The target is integration host factor subunit beta from Bacteroidales.

Target sequence: MTKNDIAVELCKRIPDLPKSTALHVVDGVTDILADAFDRGENVYLRGFGTMEVKTTKKKKARNINAGTTVVVPAQRIVKFKLSNQLKNRMNND

Starting binder sequence: MSEDTEDLIKGLIVGLGLWLIAEMNGDYEEAAETLEAIIKYLRKKAKNNPKIKGLVEFLEELLKEIKKKAEESS

Predicted complex (target, then binder):
Amino acid sequence: MTKNDIAVELCKRIPDLPKSTALHVVDGVTDILADAFDRGENVYLRGFGTMEVKTTKKKKARNINAGTTVVVPAQRIVKFKLSNQLKNRMNND
Amino acid sequence: MSEDTEDLIKGLIVGLGLWLIAEMNGDYEEAAETLEAIIKYLRKKAKNNPKIKGLVEFLEELLKEIKKKAEESS
Repeated sequence: MTKNDIAVELCKRIPDLPKSTALHVVDGVTDILADAFDRGENVYLRGFGTMEVKTTKKKKARNINAGTTVVVPAQRIVKFKLSNQLKNRMNND
Repeated sequence: MSEDTEDLIKGLIVGLGLWLIAEMNGDYEEAAETLEAIIKYLRKKAKNNPKIKGLVEFLEELLKEIKKKAEESS
């Protein structure tokens, strides 16, 4: 699924939204988020949650058949943490 | 800015963010679980708001794609 595919689905469901505008929104939002993640910056969305940038630990993995060791480097990953407010509403329903 | 407009914008950012996070991490199952929670919350708001209803329908389509990827990656 491409950004263009996402923009098509978005403009189908949001009235009065031209496809070209939908594509600009999709591109803009994903570019902003990707740039923030590249800088190691968390993204806070009050009432919904937080996109948190984390660093995995460097690890070694074995290839038992070949007897070799593969090094998996430390990587930045992003986790989404639901807000406590949203979690509480889910649990109360 | 109205609360409904704020929810529309934040919901869109969350949906696109979860799609991007799934693509970056290669972990589509976690993204799908999180997106399901977001959709459930927004459905309650969508009852009286056509803009939020449209957002929910968009997020449900996005969820189908993420779930498809999760099964392909398992």

All structures and binding outcomes described here were predicted by computer, and none was measured.

## Ile21Lys, Leu55Ile and Glu61Lys

The first mutant combined Ile21Lys in the binder's helix 1 with Leu55Ile and Glu61Lys in helix 3, and its predicted binding was weaker. Ile21 had nestled against the target's Phe37, Met51 and Val78; lysine lost the first two, though it hydrogen-bonded to Val78's backbone. Ile55 gained contact with target Ile14, but salt bridges to target Arg13 and Lys79 disappeared. The losses probably outweighed the gains, and the starting design remained the parent sequence.

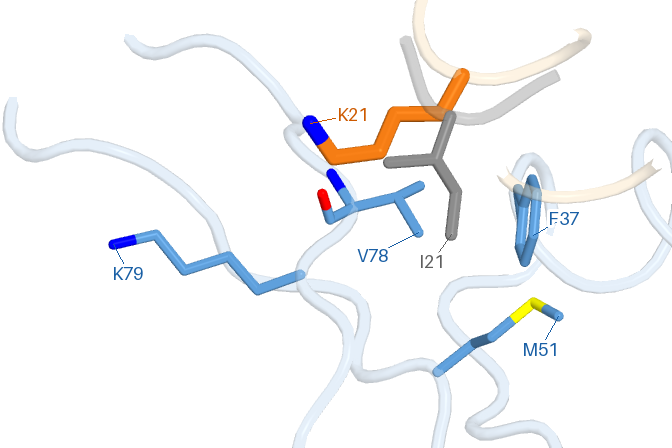
Ile21Lys, with the old side chain in gray, the new one in orange, and target Phe37, Met51, Val78 and Lys79 in blue. The close-ups each come from a single predicted structure, whose polar contacts are dashed; the description keeps to bonds found in a majority of the models.

## Asn25Arg and Phe58Met

Asn25Arg in helix 1 and Phe58Met in helix 3 were together predicted to diminish binding sharply. Asn25 had hydrogen-bonded to the backbone of target Val78, while Phe58 lay across the target's Ile6, Glu9, Leu10 and Arg13. The mutant could not be placed reliably, and losing either the bond or the ring might have been responsible.

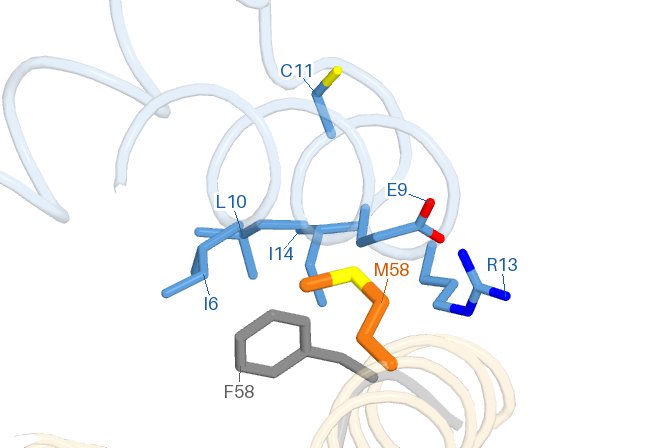
Phe58Met overlaid on the parent's pose, near target Ile6, Glu9, Leu10 and Arg13.

## Trp19Tyr

With Trp19Tyr alone, in helix 1, the design was expected to be a much weaker binder. Tryptophan had spanned the target's Lys3, Ile6 and Thr30. The smaller ring may have covered too little of that surface in this sequence context, but there was no dependable structure to check.

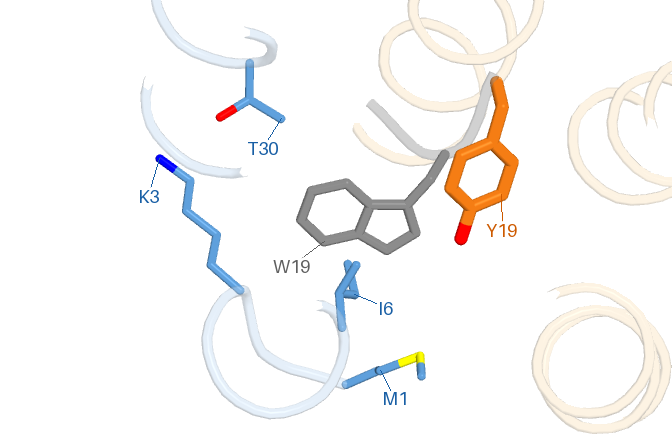
Trp19Tyr superimposed on the parent's pose, beside target Met1, Lys3, Ile6 and Thr30.

## Leu55Tyr and Glu65Asp

Two helix 3 substitutions, Leu55Tyr and Glu65Asp, left predicted binding about the same. Tyr55 leaned on target Ile14, and Asp65 added a hydrogen bond to the backbone of target Met1. Lost contacts with target Thr30 and Arg13 may have offset these gains. The pair was not kept.

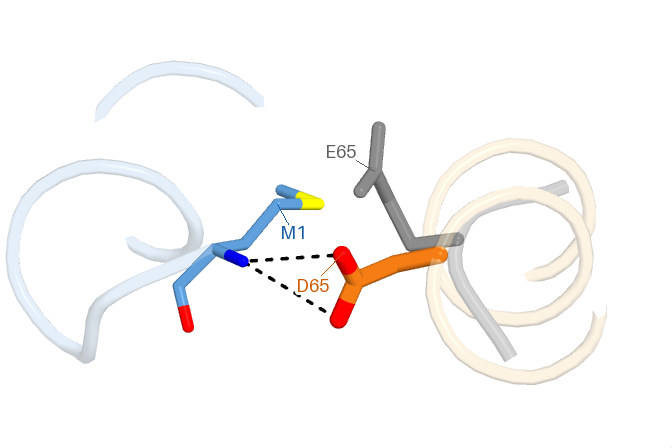
Glu65Asp next to target Met1.

## Phe58His and Glu61Ser

Pairing Phe58His with Glu61Ser in helix 3 was predicted to be very harmful. Histidine retained only target Glu9, giving up Ile6, Leu10 and Arg13, and serine lost the salt bridge to Arg13. The binder's Trp19 also came away from the target. A smaller, polar ring probably suited this hydrophobic patch poorly, although the two substitutions were not separated.

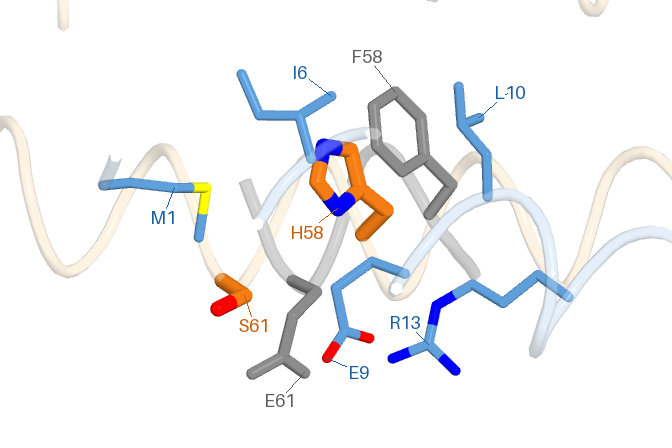
Phe58His and Glu61Ser with target Met1, Ile6, Glu9, Leu10 and Arg13.

## Glu61Asn

On its own, Glu61Asn in helix 3 was predicted to be harmless, but no improvement. Glutamate had formed a salt bridge with target Arg13 while sitting near the negatively charged target Glu9. Neutral asparagine simply rested against Glu9, so the lost attraction and relieved repulsion may have cancelled. The parent sequence stayed unchanged.

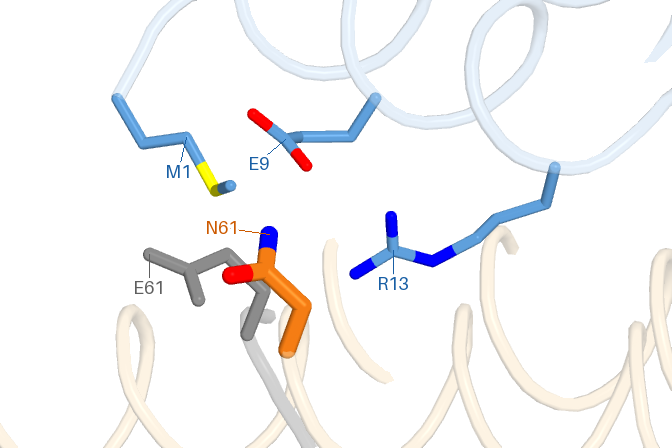
Glu61Asn near target Met1, Glu9 and Arg13.

## Ala37Val, Lys51Met and Glu61Val

Ala37Val in helix 2, with Lys51Met and Glu61Val in helix 3, was predicted to boost binding. Where lysine had only grazed target Ile14, methionine settled against both Ile14 and Pro15. Val61 gave up the Arg13 salt bridge but met target Glu9 without repulsion, and Val37 kept target Leu82 while losing Met90. Better nonpolar contact plausibly helped, though no single substitution could be credited. All three entered the parent sequence.

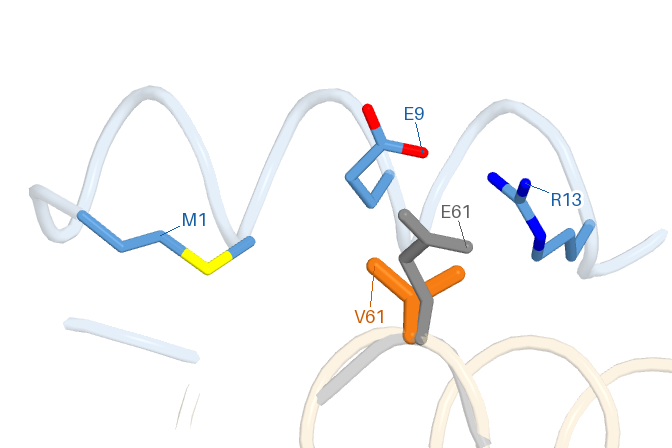
Glu61Val alongside target Met1, Glu9 and Arg13.

## Leu20Ala, Ile21Arg and Glu57Tyr

A mutant carrying Leu20Ala and Ile21Arg in helix 1 and Glu57Tyr in helix 3 was far inferior by the score. Leu20 and Ile21 had both gripped target Phe37, while Glu57 touched target Arg13. No reliable complex emerged, but shrinking one hydrophobic side chain and charging its neighbor likely spoiled that grip, echoing the mutant that contained Ile21Lys.

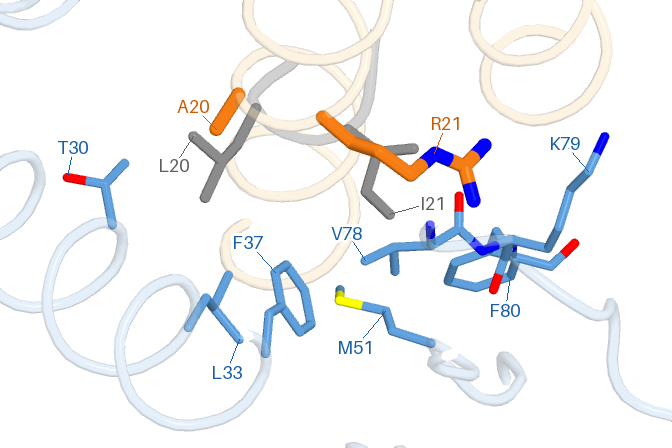
Leu20Ala and Ile21Arg laid onto the parent's pose, near target Leu33, Phe37, Met51 and Val78.

## Leu8Phe

Predicted binding was stronger with Leu8Phe in helix 1. Leucine had made no lasting contact, whereas the larger phenylalanine reached target Ile14, probably extending the hydrophobic interface. A salt bridge also appeared between binder Asp27 and target Lys79. This mutant became the parent sequence.

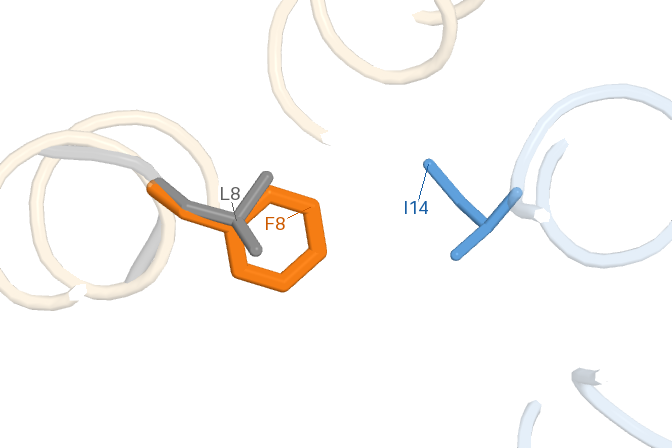
Leu8Phe beside target Ile14.

## Phe8Leu, Glu57Asp and Leu62Val

The reversion Phe8Leu, joined by Glu57Asp and Leu62Val in helix 3, was predicted to diminish binding. Position 8 let go of target Ile14, and the shorter Val62 no longer reached target Met1 or Ile6. Asp57 still touched target Arg13, so the lost hydrophobic contacts seemed likelier causes, along with a lost salt bridge to target Lys79.

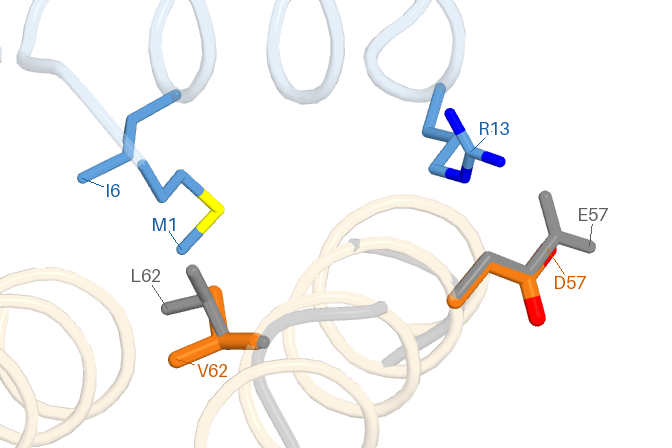
Glu57Asp and Leu62Val with target Met1, Ile6 and Arg13.

## Glu30Arg and Gly54Leu

Glu30Arg in helix 2 and Gly54Leu in helix 3 gave a mutant expected to be a weaker binder. Reversing the charge removed Glu30's salt bridge to target Lys79, and binder Asp27 lost its own as well. Leu54 met target Arg13, but binder Met51 slipped off target Ile14. Either charge mismatch or crowding could have contributed.

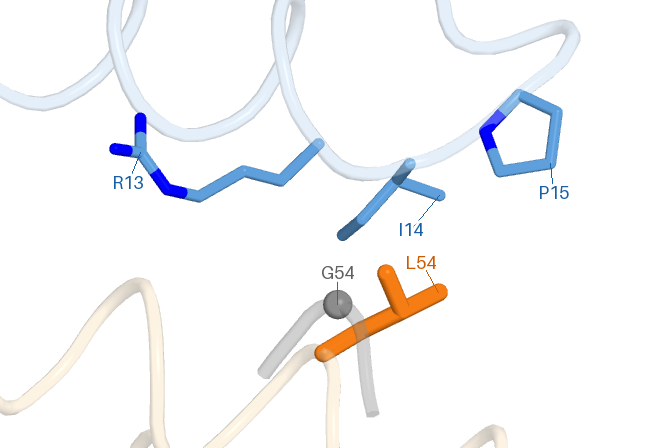
Gly54Leu near target Arg13, Ile14 and Pro15.

## Trp19Tyr and Glu65Asp

Together, Trp19Tyr in helix 1 and Glu65Asp in helix 3 were predicted to be helpful. Tyrosine kept target Ile6 and lost Thr30, and both new residues hydrogen-bonded to the backbone of target Met1, perhaps securing that end of the chain. Both joined the parent sequence.

Trp19Tyr alone had fared very badly in the starting design, so its effect apparently depended on Asp65, the substitutions adopted in between, or both.

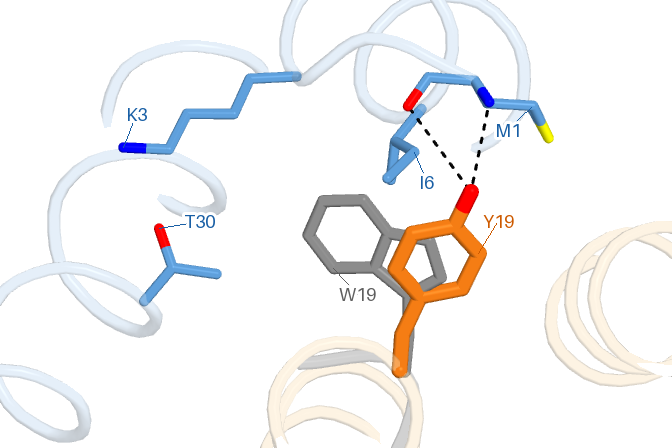
Trp19Tyr among target Met1, Lys3, Ile6 and Thr30.

## Phe58Tyr

Phe58Tyr in helix 3 made predicted binding far weaker. Phenylalanine had fitted against the target's Ile6, Glu9 and Leu10, and adding just a hydroxyl left no trustworthy binding arrangement. Like the histidine mutant, this suggested a site with little tolerance for a polar group.

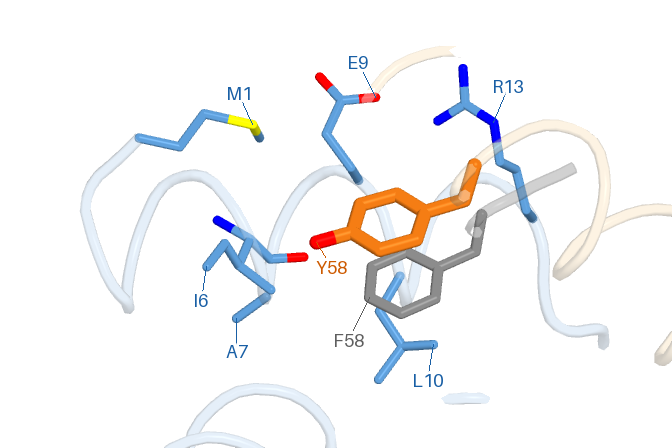
Phe58Tyr overlaid on the parent's pose, near target Ile6, Ala7, Glu9 and Leu10.

## Lys10Leu

The helix 1 substitution Lys10Leu was about equal to the parent sequence by the score. Leucine lost the hydrogen bond to the backbone of target Arg46 but stayed against target Phe48, suggesting that nonpolar contact was enough here. Lysine was retained.

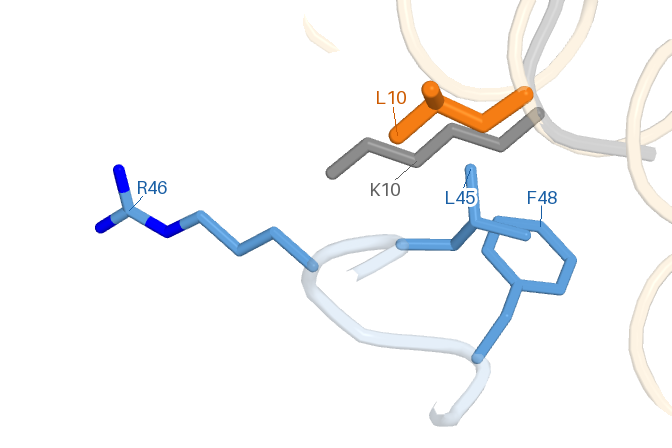
Lys10Leu with target Leu45, Arg46 and Phe48.

## Leu12Met, Ile13Asp and Leu18Thr

Leu12Met, Ile13Asp and Leu18Thr, all in helix 1, were predicted to be severely harmful as a set. Leu12 had touched target Leu10, Ile13 had met target Val29 and Leu45, and Leu18 had rested on target Phe80. The mutant's placement was uncertain. Burying aspartate's charge among hydrophobic residues was a likely cost, though the other substitutions may have added to it.

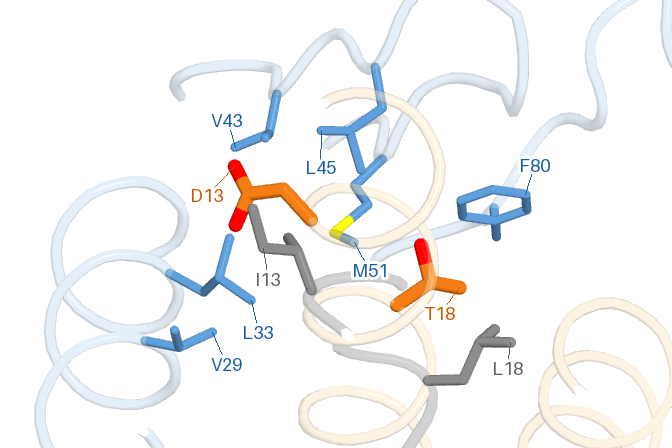
Ile13Asp and Leu18Thr mapped onto the parent's pose, near target Val29, Leu33, Leu45 and Phe80.

## Lys40Arg

With Lys40Arg in helix 2, predicted binding was essentially unchanged. Both long, positive side chains lay against target Met90, apparently doing the same job. The parent sequence kept its lysine.

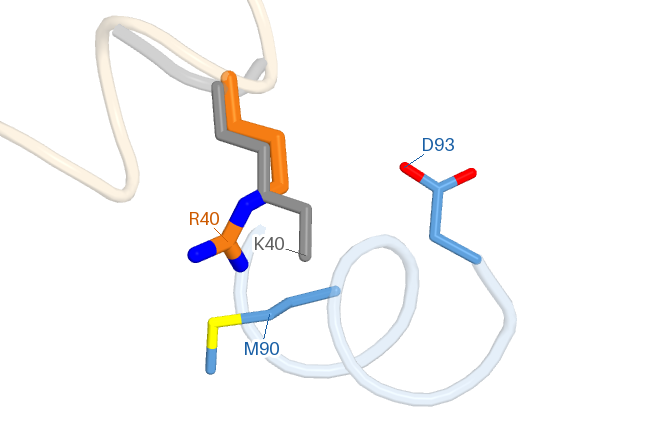
Lys40Arg beside target Met90 and Asp93.

## Thr34Ile and Lys45Arg

The helix 2 pair Thr34Ile and Lys45Arg was expected to yield a much weaker binder. Thr34 had sat against target Phe80 and Leu82, and Lys45 near the similarly charged target Arg89. Extra bulk or greater repulsion was possible, but without a credible structure the contacts did not settle the cause. Neither substitution was kept.

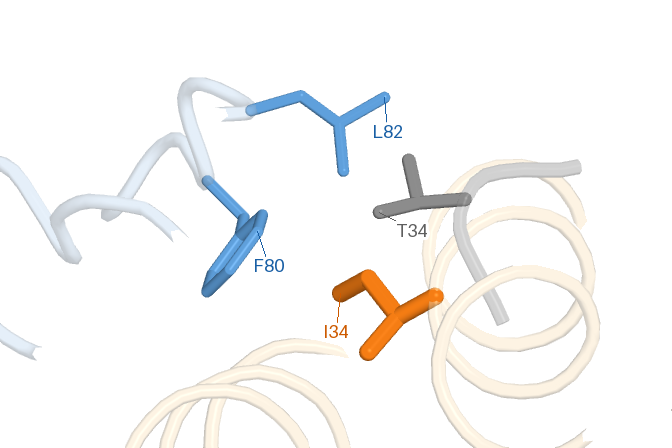
Thr34Ile superimposed on the parent's pose, beside target Phe80 and Leu82.

## What this target wanted

The best design carried Leu8Phe, Trp19Tyr, Ala37Val, Lys51Met, Glu61Val and Glu65Asp. Its predicted binding was far stronger than the starting design's, and its interface was modelled with confidence.

Final binder sequence: MSEDTEDFIKGLIVGLGLYLIAEMNGDYEEAAETLEVIIKYLRKKAKNNPMIKGLVEFLEVLLKDIKKKAEESS

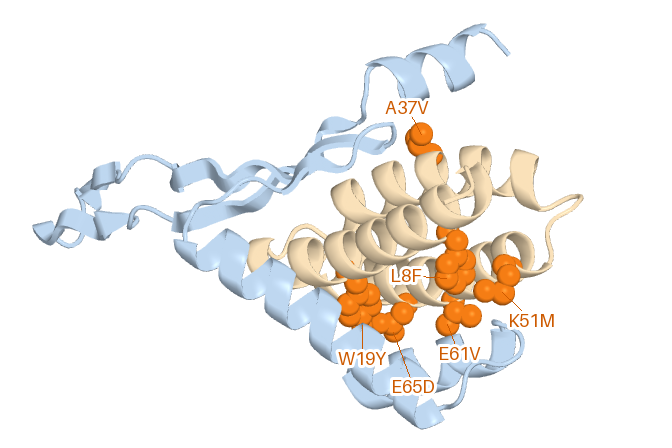
The final complex, with the target in pale blue, the binder in pale orange, and side chains that differ from the start as orange spheres.

The predictions favored a hydrophobic face on binder helix 1, with Ile13, Val14, Leu16, Leu18, Leu20 and Ile21 covering the target around Val29, Phe37, Phe48 and Phe80. In helix 3, they favored phenylalanine at 58 and leucine at 62, near target Ile6. Large nonpolar side chains at binder positions 8 and 51 reached target Ile14, with the clearest evidence for Phe8.

The favored polar contacts linked binder Glu30 to target Lys79, Asn25 to the backbone of target Val78, and the Tyr19 and Asp65 pair to the backbone of target Met1. Binder position 61 did not need its negative charge, while position 10 tolerated leucine and position 40 arginine.

The predictions argued against polar rings at binder position 58 and against Trp19Tyr alone in the starting design. On the less direct evidence of combined substitutions, they also disfavored charges at 13 or 21, a positive charge at 30, smaller side chains at 20 or 62, and Thr34Ile paired with Lys45Arg.